# Reshaping a minibinder against a tetratricopeptide repeat protein

The target is a tetratricopeptide repeat protein from Actinomycetes.

Target sequence: MDPGNPVVQLCTQGMQAEGQGRADEARELFLQAWKAAKDDYEACIAAHYLARHQSTPEETLHWNQECLDRADRVGDERVRGFYASLHGNMGRSHLELGQVDRAREHFRQAARRVEDLPAGQYGDWLRYCIAEGLRSTRAATADDSADPVLEILGRLCARADLKALSLLLPAYMGDLGTADDRDRIITALQMLHAERRLPADEQAAVSQAIESRTAGM

Starting binder: MRFFRRGRRRFSLWEILFFFIKELFDKGEDYFPELIELLEELLDDGDDDDDDDDDEEEVKELKKAVKKAKNDPEGQKALVQIILQIIIRRLSR

Predicted complex (target, then binder):
Amino acid sequence: MDPGNPVVQLCTQGMQAEGQGRADEARELFLQAWKAAKDDYEACIAAHYLARHQSTPEETLHWNQECLDRADRVGDERVRGFYASLHGNMGRSHLELGQVDRAREHFRQAARRVEDLPAGQYGDWLRYCIAEGLRSTRAATADDSADPVLEILGRLCARADLKALSLLLPAYMGDLGTADDRDRIITALQMLHAERRLPADEQAAVSQAIESRTAGM
Amino acid sequence: MRFFRRGRRRFSLWEILFFFIKELFDKGEDYFPELIELLEELLDDGDDDDDDDDDEEEVKELKKAVKKAKNDPEGQKALVQIILQIIIRRLSR
């Protein structure tokens, strides 16, 4: 955005206030940016920041919905990067409201946008937030069966086996349900199995988890 | 843009623990003093008086463990155990 643009200046000032812990000031600056917005792109940006500064999930959803509607009207590469975090945030707000099915729909939409996430820690963090949303909104059906990978992780945590956890825990926590993510978990399990240093019962459990995850293909 | 701060919303306990354990896996135990200071800073930002916060007991236990970990290798091991126990409980829900 043009640095001389009033919306850019207000959003920049709001982000500075955020960084200094002045949340009420930040919210007022983002509200001023919203009121100053002259096109859908400026309105989208202001709504995005404003949604982060609401006291209730209903207000948060209101501003996230406004952001989504404006992003759809803009419809170009400038807004492409907003969709994953936007849907993730809406999913969390729907969860706070007890709207589990609606929340899961948003987390699925966020997972479809994972290739739009920036490289680095922010993108990694957002992936793990979306994966947590998907895990926490699963239907209470036959899917309530014990997950063999989670049972392995529990044993690894109890022993504080950080080396084994470094291979498996990130792949589990970041699982968005894609074929690539399934392959990452299977690869991590295969690497653990190949090291042949786990207790015998855990070594067998890893073999069974590999078979289970492969069969679900 | 700030990647670890989301305006008025503080980082949840889950987000804080995720960043800590991922950094520990990526950087190793040699960076433990820096990671402990980051964890303490993030927990202080989450130190709101919210009586309805389900995380409050875990946060209190974690803050005590962080203080012990600063100068004590046994405290560092205990901190990791507490963090892993919290993580697996949350994954098991």

Every structure and binding outcome here was computed, and none was measured.

## Helices 2 and 5 and the hydrophobic surface

The first step put valine in place of the binder's Arg9, tyrosine for Phe18, isoleucine for Val80 and arginine for Leu84. Arg9 had neighboured target Arg92, while the others met hydrophobic target residues: Phe18 touched Tyr128 and Met173, Val80 touched Leu162, and Leu84 touched Cys157, Ala160 and Leu165. Predicted affinity decreased sharply, and no reliable binding arrangement emerged. Burying a charge at 84 was a plausible cause.

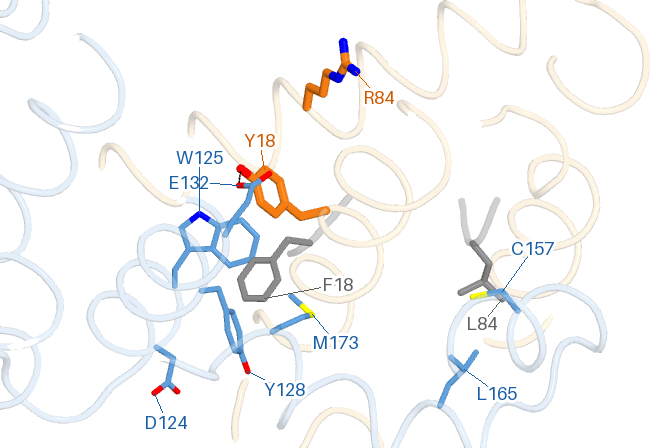
Tyrosine for Phe18 and arginine for Leu84 near target Tyr128, Cys157 and Leu165, with old side chains gray, new ones orange and target residues blue. Throughout, dashed lines are the polar contacts of just the one model drawn; some don't hold up in repeat predictions, and the text doesn't count them.

Next came leucine in place of Met1, glycine for Arg8, leucine for Trp14 and phenylalanine for Ile88. Met1 had no lasting partner; on the target, Arg8 had touched Ala23 and His53, Trp14 Glu132 and Met173, and Ile88 Leu153, Gly154 and Cys157. This design came out ahead in the prediction and became the running best, carrying all four swaps forward. Leu14 kept both partners, and Phe88 traded target Leu153 for Leu150. Target Gly154, lacking a side chain, may have left room for the ring.

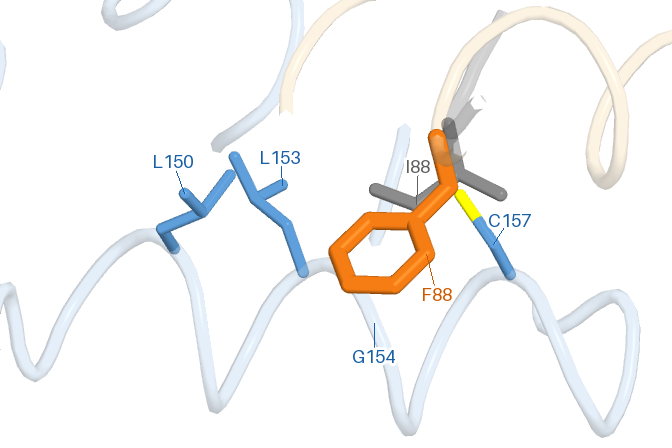
Phenylalanine for Ile88 beside target Leu150, Leu153, Gly154 and Cys157.

Serine then replaced Phe3, which lay on target Gln121 and Trp125, and valine replaced Ser12, hydrogen-bonded to target Glu132. Proline for Leu14 and methionine for Phe88 completed the step. The swaps were predicted to destabilize the complex. Met88 kept the ring's partners, but Ser3 lost its contacts, Val12 lost the hydrogen bond and Pro14 left target Met173, any of which could have mattered.

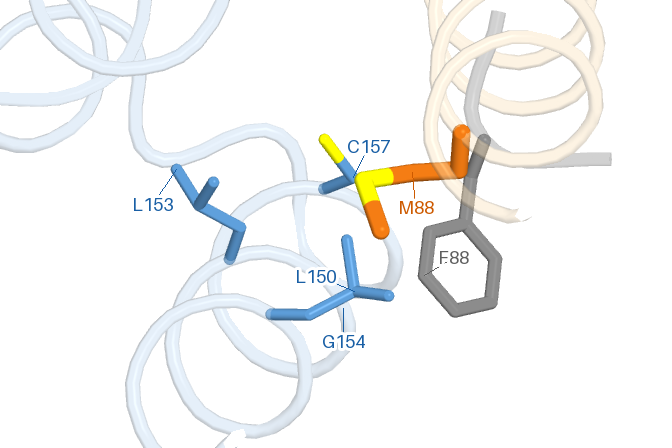
Methionine for Phe88 among target Leu150, Leu153, Gly154 and Cys157.

Leucines went in place of Arg6 and Gly7, both grazing target Glu18, with alanine for Ser12 and tyrosine for Phe18, now resting on target Tyr128, Leu169, Pro170 and Met173. Predicted affinity was essentially unchanged, so the running best stayed. The binder shifted, Leu7 reached target Trp125, and Tyr18 kept the same partners. Tyrosine's apparent tolerance here suggested that other swaps had driven the first step's loss.

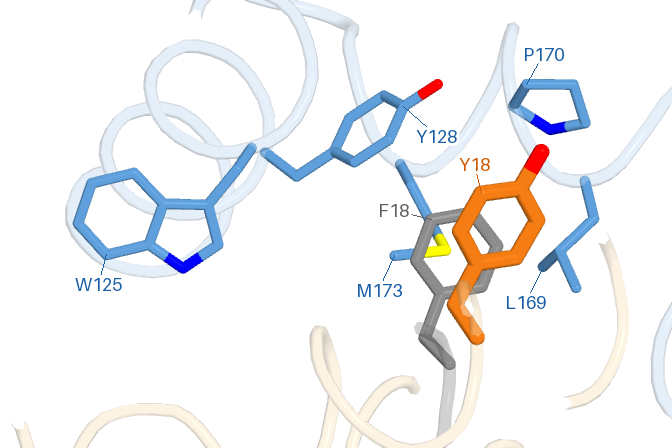
Tyrosine for Phe18 near target Tyr128, Leu169, Pro170 and Met173.

Another step placed prolines at Leu14 and Leu84, histidine at Phe18 and alanine at Ser92. The first three occupied hydrophobic contact sites, whereas Ser92 only brushed target Leu150. The design fell far behind in the prediction. The binder moved, and His18 hydrogen-bonded to target Tyr128 but lost Leu169. Proline cannot donate a backbone hydrogen bond, so it may have disrupted helix 5.

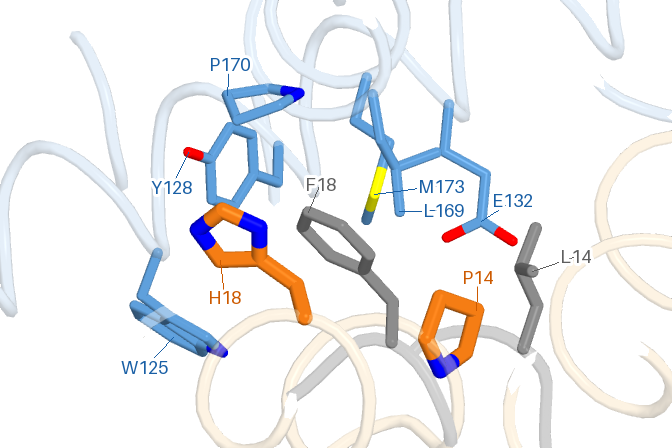
Histidine for Phe18 and proline for Leu14 near target Tyr128, Glu132 and Met173.

Serine in place of Gly7 came with valine for Phe18 and methionines for Val80 and Leu91, the latter lying against target Leu150, Tyr172 and Met173. Predicted affinity decreased. Val18 no longer reached target Leu169 or Pro170, and Met91 touched target Leu169 and Tyr172. Valine was probably too short to span the ring's surface.

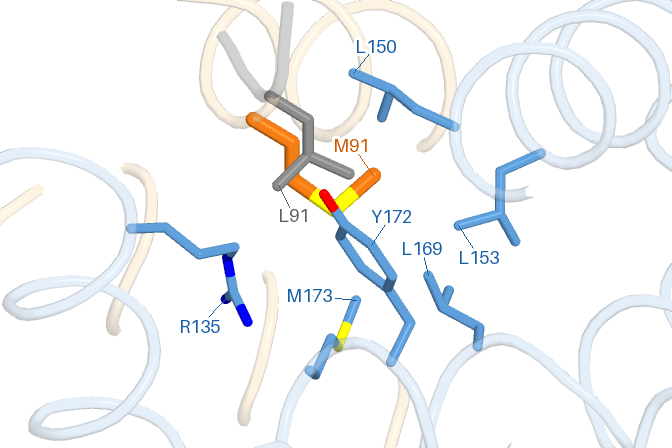
Methionine for Leu91 near target Leu150, Leu169, Tyr172 and Met173.

Valine for Phe18 returned alongside tyrosine for Phe25, histidine for Phe88 and alanine for Leu91. Phe25 had covered target Leu162, Leu165, Ser166 and Pro170, so all four were packing residues. This combination was predicted to destabilize the complex. In a shifted arrangement, Tyr25 lost target Leu165 and Pro170, while His88 and Ala91 both lost Leu150. Smaller or more polar side chains seemingly covered this greasy surface less well.

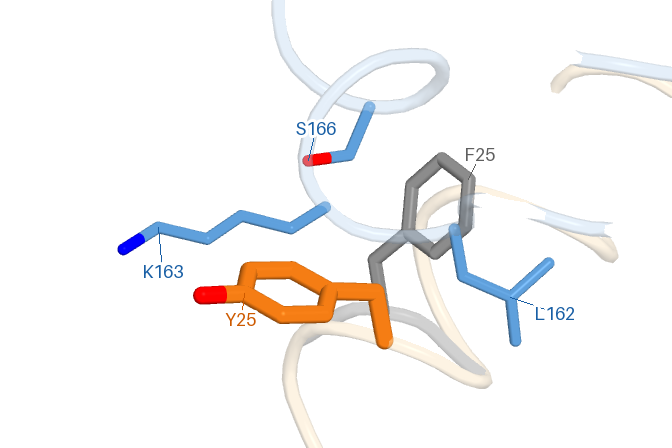
Tyrosine for Phe25 near target Leu162, Lys163 and Ser166, with the old binder overlaid on the new pose.

The following step put phenylalanine in place of Gly8, tryptophan for Phe18, glutamine for Ile21 and glutamate for Leu91. Gly8 had skimmed target Glu18, Arg52 and His53, Ile21 had no regular partner, and the other two lay on target Met173. Predicted affinity dropped steeply, with no dependable placement of the binder. Crowding at 18 or a buried charge at 91 could have been responsible.

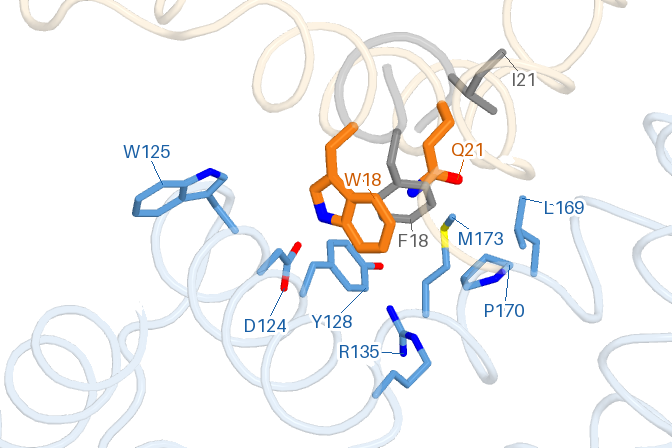
Tryptophan for Phe18 and glutamine for Ile21 near target Tyr128, Leu169 and Pro170.

Histidine replaced Leu1, which grazed target Gln121, and glutamate replaced Arg10, whose backbone hydrogen-bonded to target Arg92. Glutamine for Gly7 and tryptophan for Ile21 accompanied them. The design came out behind in the prediction. Glu10 lost the bond, and Trp21 settled on target Leu165, Ser166, Leu169 and Pro170 as binder Phe25 lost two of those partners. The new ring may merely have displaced an existing one.

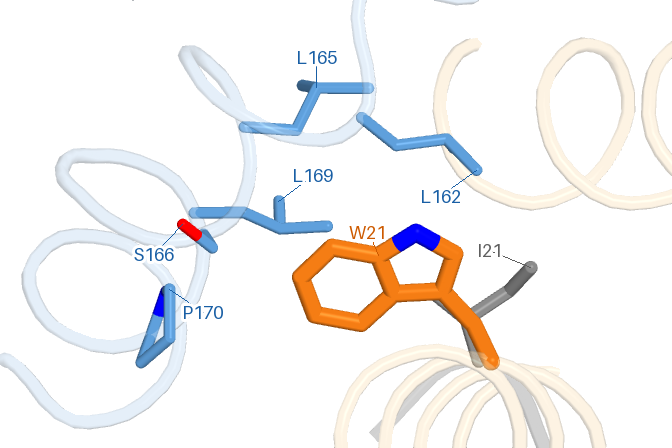
Tryptophan for Ile21 against target Leu165, Ser166, Leu169 and Pro170.

Phenylalanines in place of Leu14 and Val80 were combined with alanine for Leu84 and aspartate for Glu23, which had hydrogen-bonded to target Gln121. A large decrease in predicted affinity followed. The binder shifted, the shorter Asp23 lost its bond, and Ala84 fell short of target Leu165, perhaps leaving a cavity.

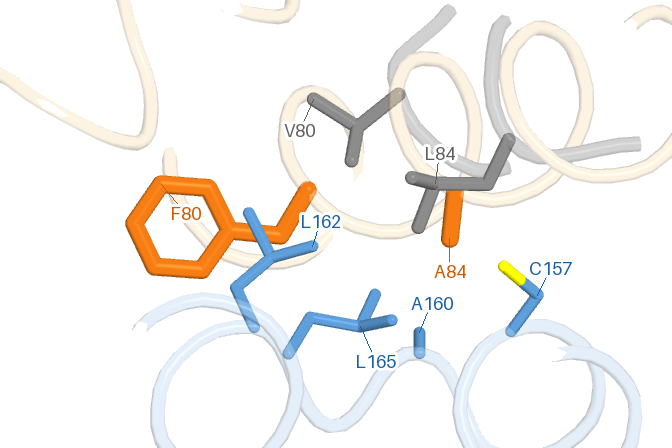
Alanine for Leu84 and phenylalanine for Val80 near target Cys157, Ala160, Leu162 and Leu165.

## Around the target's Trp125 and Glu132

Histidines went in place of the weakly engaged Arg6 and the unpartnered Arg9, with methionine for Leu14 and tyrosine for Phe19, which lay on target Trp125. The design finished level with the running best in the prediction and was not kept. His9 met target Arg52, while Met14 and Tyr19 retained their predecessors' partners, as might be expected of conservative swaps.

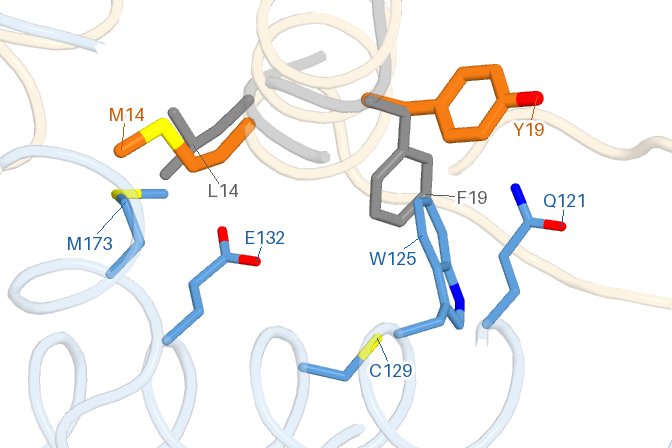
Methionine for Leu14 and tyrosine for Phe19 near target Trp125, Glu132 and Met173.

Methionines then replaced Phe19 and Phe11, which grazed target Arg92, with histidine for Leu14 and arginine for Glu15. Glu15 had formed a salt bridge with target Arg92 but sat near the like-charged Glu132. Predicted affinity held steady, and the running best remained. Both methionines touched target Trp125, His14 hydrogen-bonded to target Glu132, and Arg15 formed a salt bridge with it. Trading one ion pair for another may have gained little.

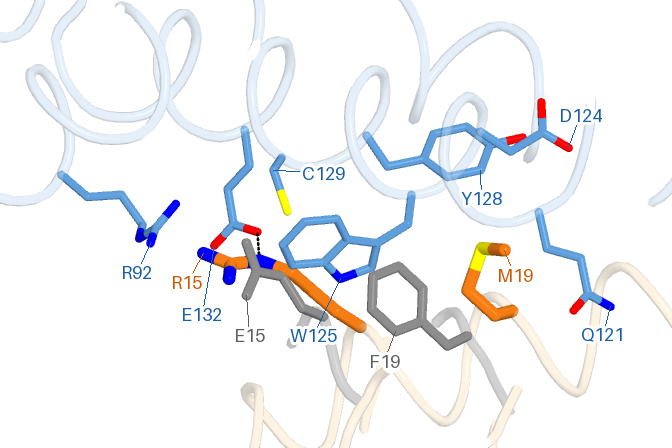
Arginine for Glu15 and methionine for Phe19 near target Arg92, Trp125 and Glu132.

## Helix 1 and the hydrophobic core of the interface

Glutamine in place of Arg5 and tyrosine for Lys22 altered residues that only brushed target Glu18 and Tyr128, respectively. With them came leucine for Phe25 and alanine for Leu84, both previously on target Leu165. The step was predicted to destabilize the complex greatly. Tyr22 hydrogen-bonded to target Asp124, but Leu25 retained only target Ser166 and Ala84 only Cys157. The lost hydrophobic packing likely outweighed the new bond.

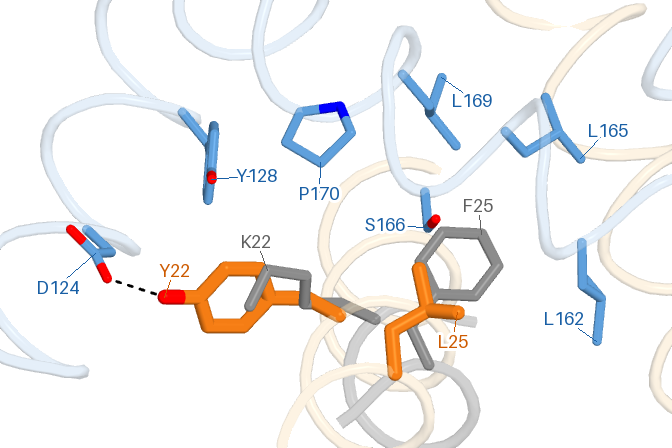
Leucine for Phe25 and tyrosine for Lys22 near target Asp124, Leu165 and Ser166.

Phenylalanine next took the place of Gly7, which had skimmed target Glu18, Arg52 and His53. Tyrosine again replaced Phe19 on target Trp125, while glutamate for Asp48 and aspartate for Glu58 altered residues without target partners. Predicted affinity increased, and all four swaps entered the new running best. Phe7 nestled against target Tyr122, Trp125 and Leu126, and the backbones of binder Arg5 and Arg6 hydrogen-bonded to target Arg52. Since Tyr19 kept the same partner and 48 and 58 still touched none, the new ring was the likeliest contributor, though it was never tested alone.

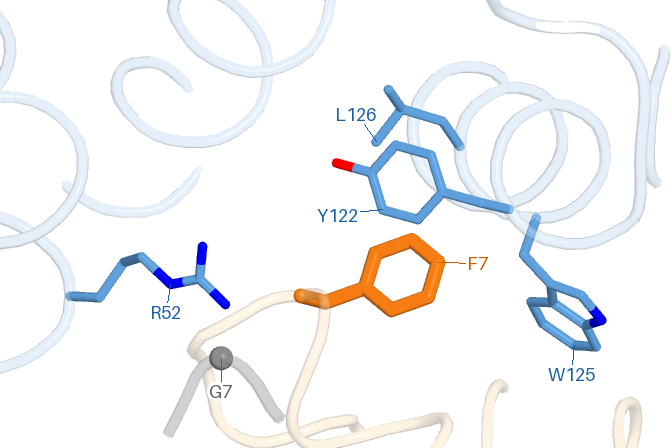
Phenylalanine for Gly7 near target Arg52, Tyr122, Trp125 and Leu126, with the old binder overlaid on the new pose.

Valines in place of Arg2 and Phe25 came with glutamate for Arg9 and methionine for Leu84. Arg2 had grazed target Gly19, Arg9 had rested against target Arg92, and the other two shared target Leu165. The design trailed the running best in the prediction. Glu9 found no partner and Met84 added target Leu162, but Val25 lost target Leu165, Leu169 and Pro170. Shrinking 25 again looked costly.

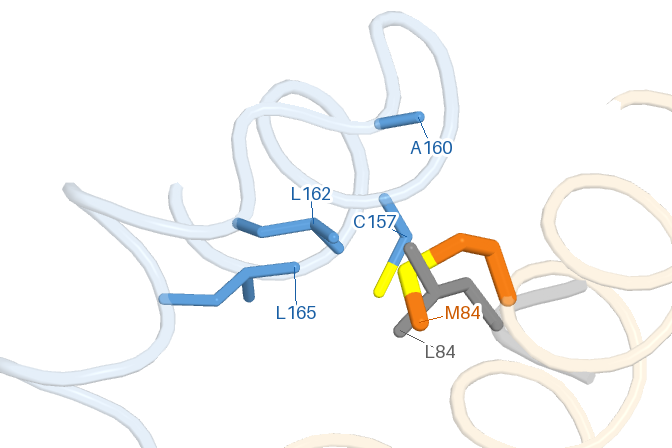
Methionine for Leu84 among target Cys157, Ala160, Leu162 and Leu165.

Serine replaced Arg5, hydrogen-bonded to target Gly19 and Arg52, together with arginine for Leu14, tryptophan for Phe18 and lysine for Leu91, all three previously on target Met173. Predicted affinity decreased heavily, and no credible binding arrangement remained. New charges and extra bulk around that methionine may have been incompatible with its packing.

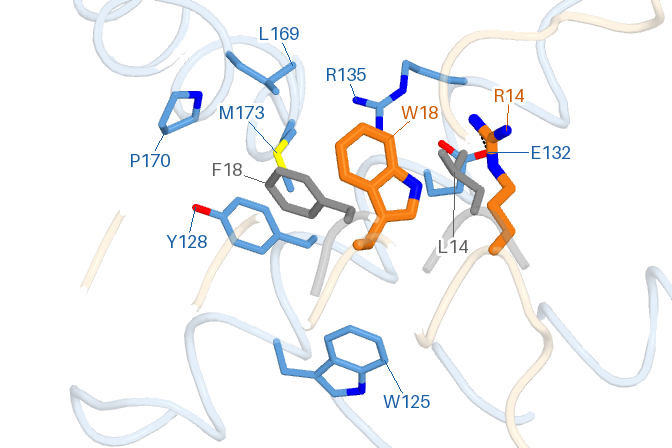
Tryptophan for Phe18 and arginine for Leu14 near target Tyr128, Glu132 and Met173.

## The whole interface

The best design overall came from the step that introduced Phe7. It was far ahead of the start in the prediction, with a confidently modelled interface, and carried Leu1, Phe7, Gly8, Leu14, Tyr19, Glu48, Asp58 and Phe88.

Final binder: LRFFRRFGRRFSLLEILFYFIKELFDKGEDYFPELIELLEELLDDGDEDDDDDDDEEDVKELKKAVKKAKNDPEGQKALVQIILQIIFRRLSR

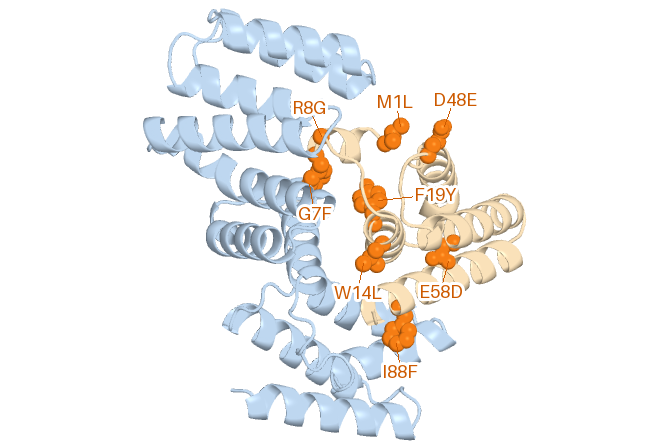
The final complex, with the target pale blue, the binder pale orange and side chains differing from the start as orange spheres.

Because swaps always came in groups, preferences at single positions remain inferences. The predictions favored broad hydrophobic coverage of the target from Leu150 to Met173: phenylalanine at binder positions 18, 25 and 88, leucine at 84 and 91, and valine at 80. Tyrosine was tolerated at 18. Around target Tyr122 and Trp125, they favored aromatic rings at binder positions 3 and 7, with phenylalanine, tyrosine or methionine at 19. Binder position 14 accepted leucine, methionine or histidine, and 15 either charge.

The predictions argued against charges at binder positions 84 and 91, prolines in the contacting helices, tryptophan at 18, and smaller side chains at 18, 25 or 84. New polar contacts did not appear to compensate for lost hydrophobic packing.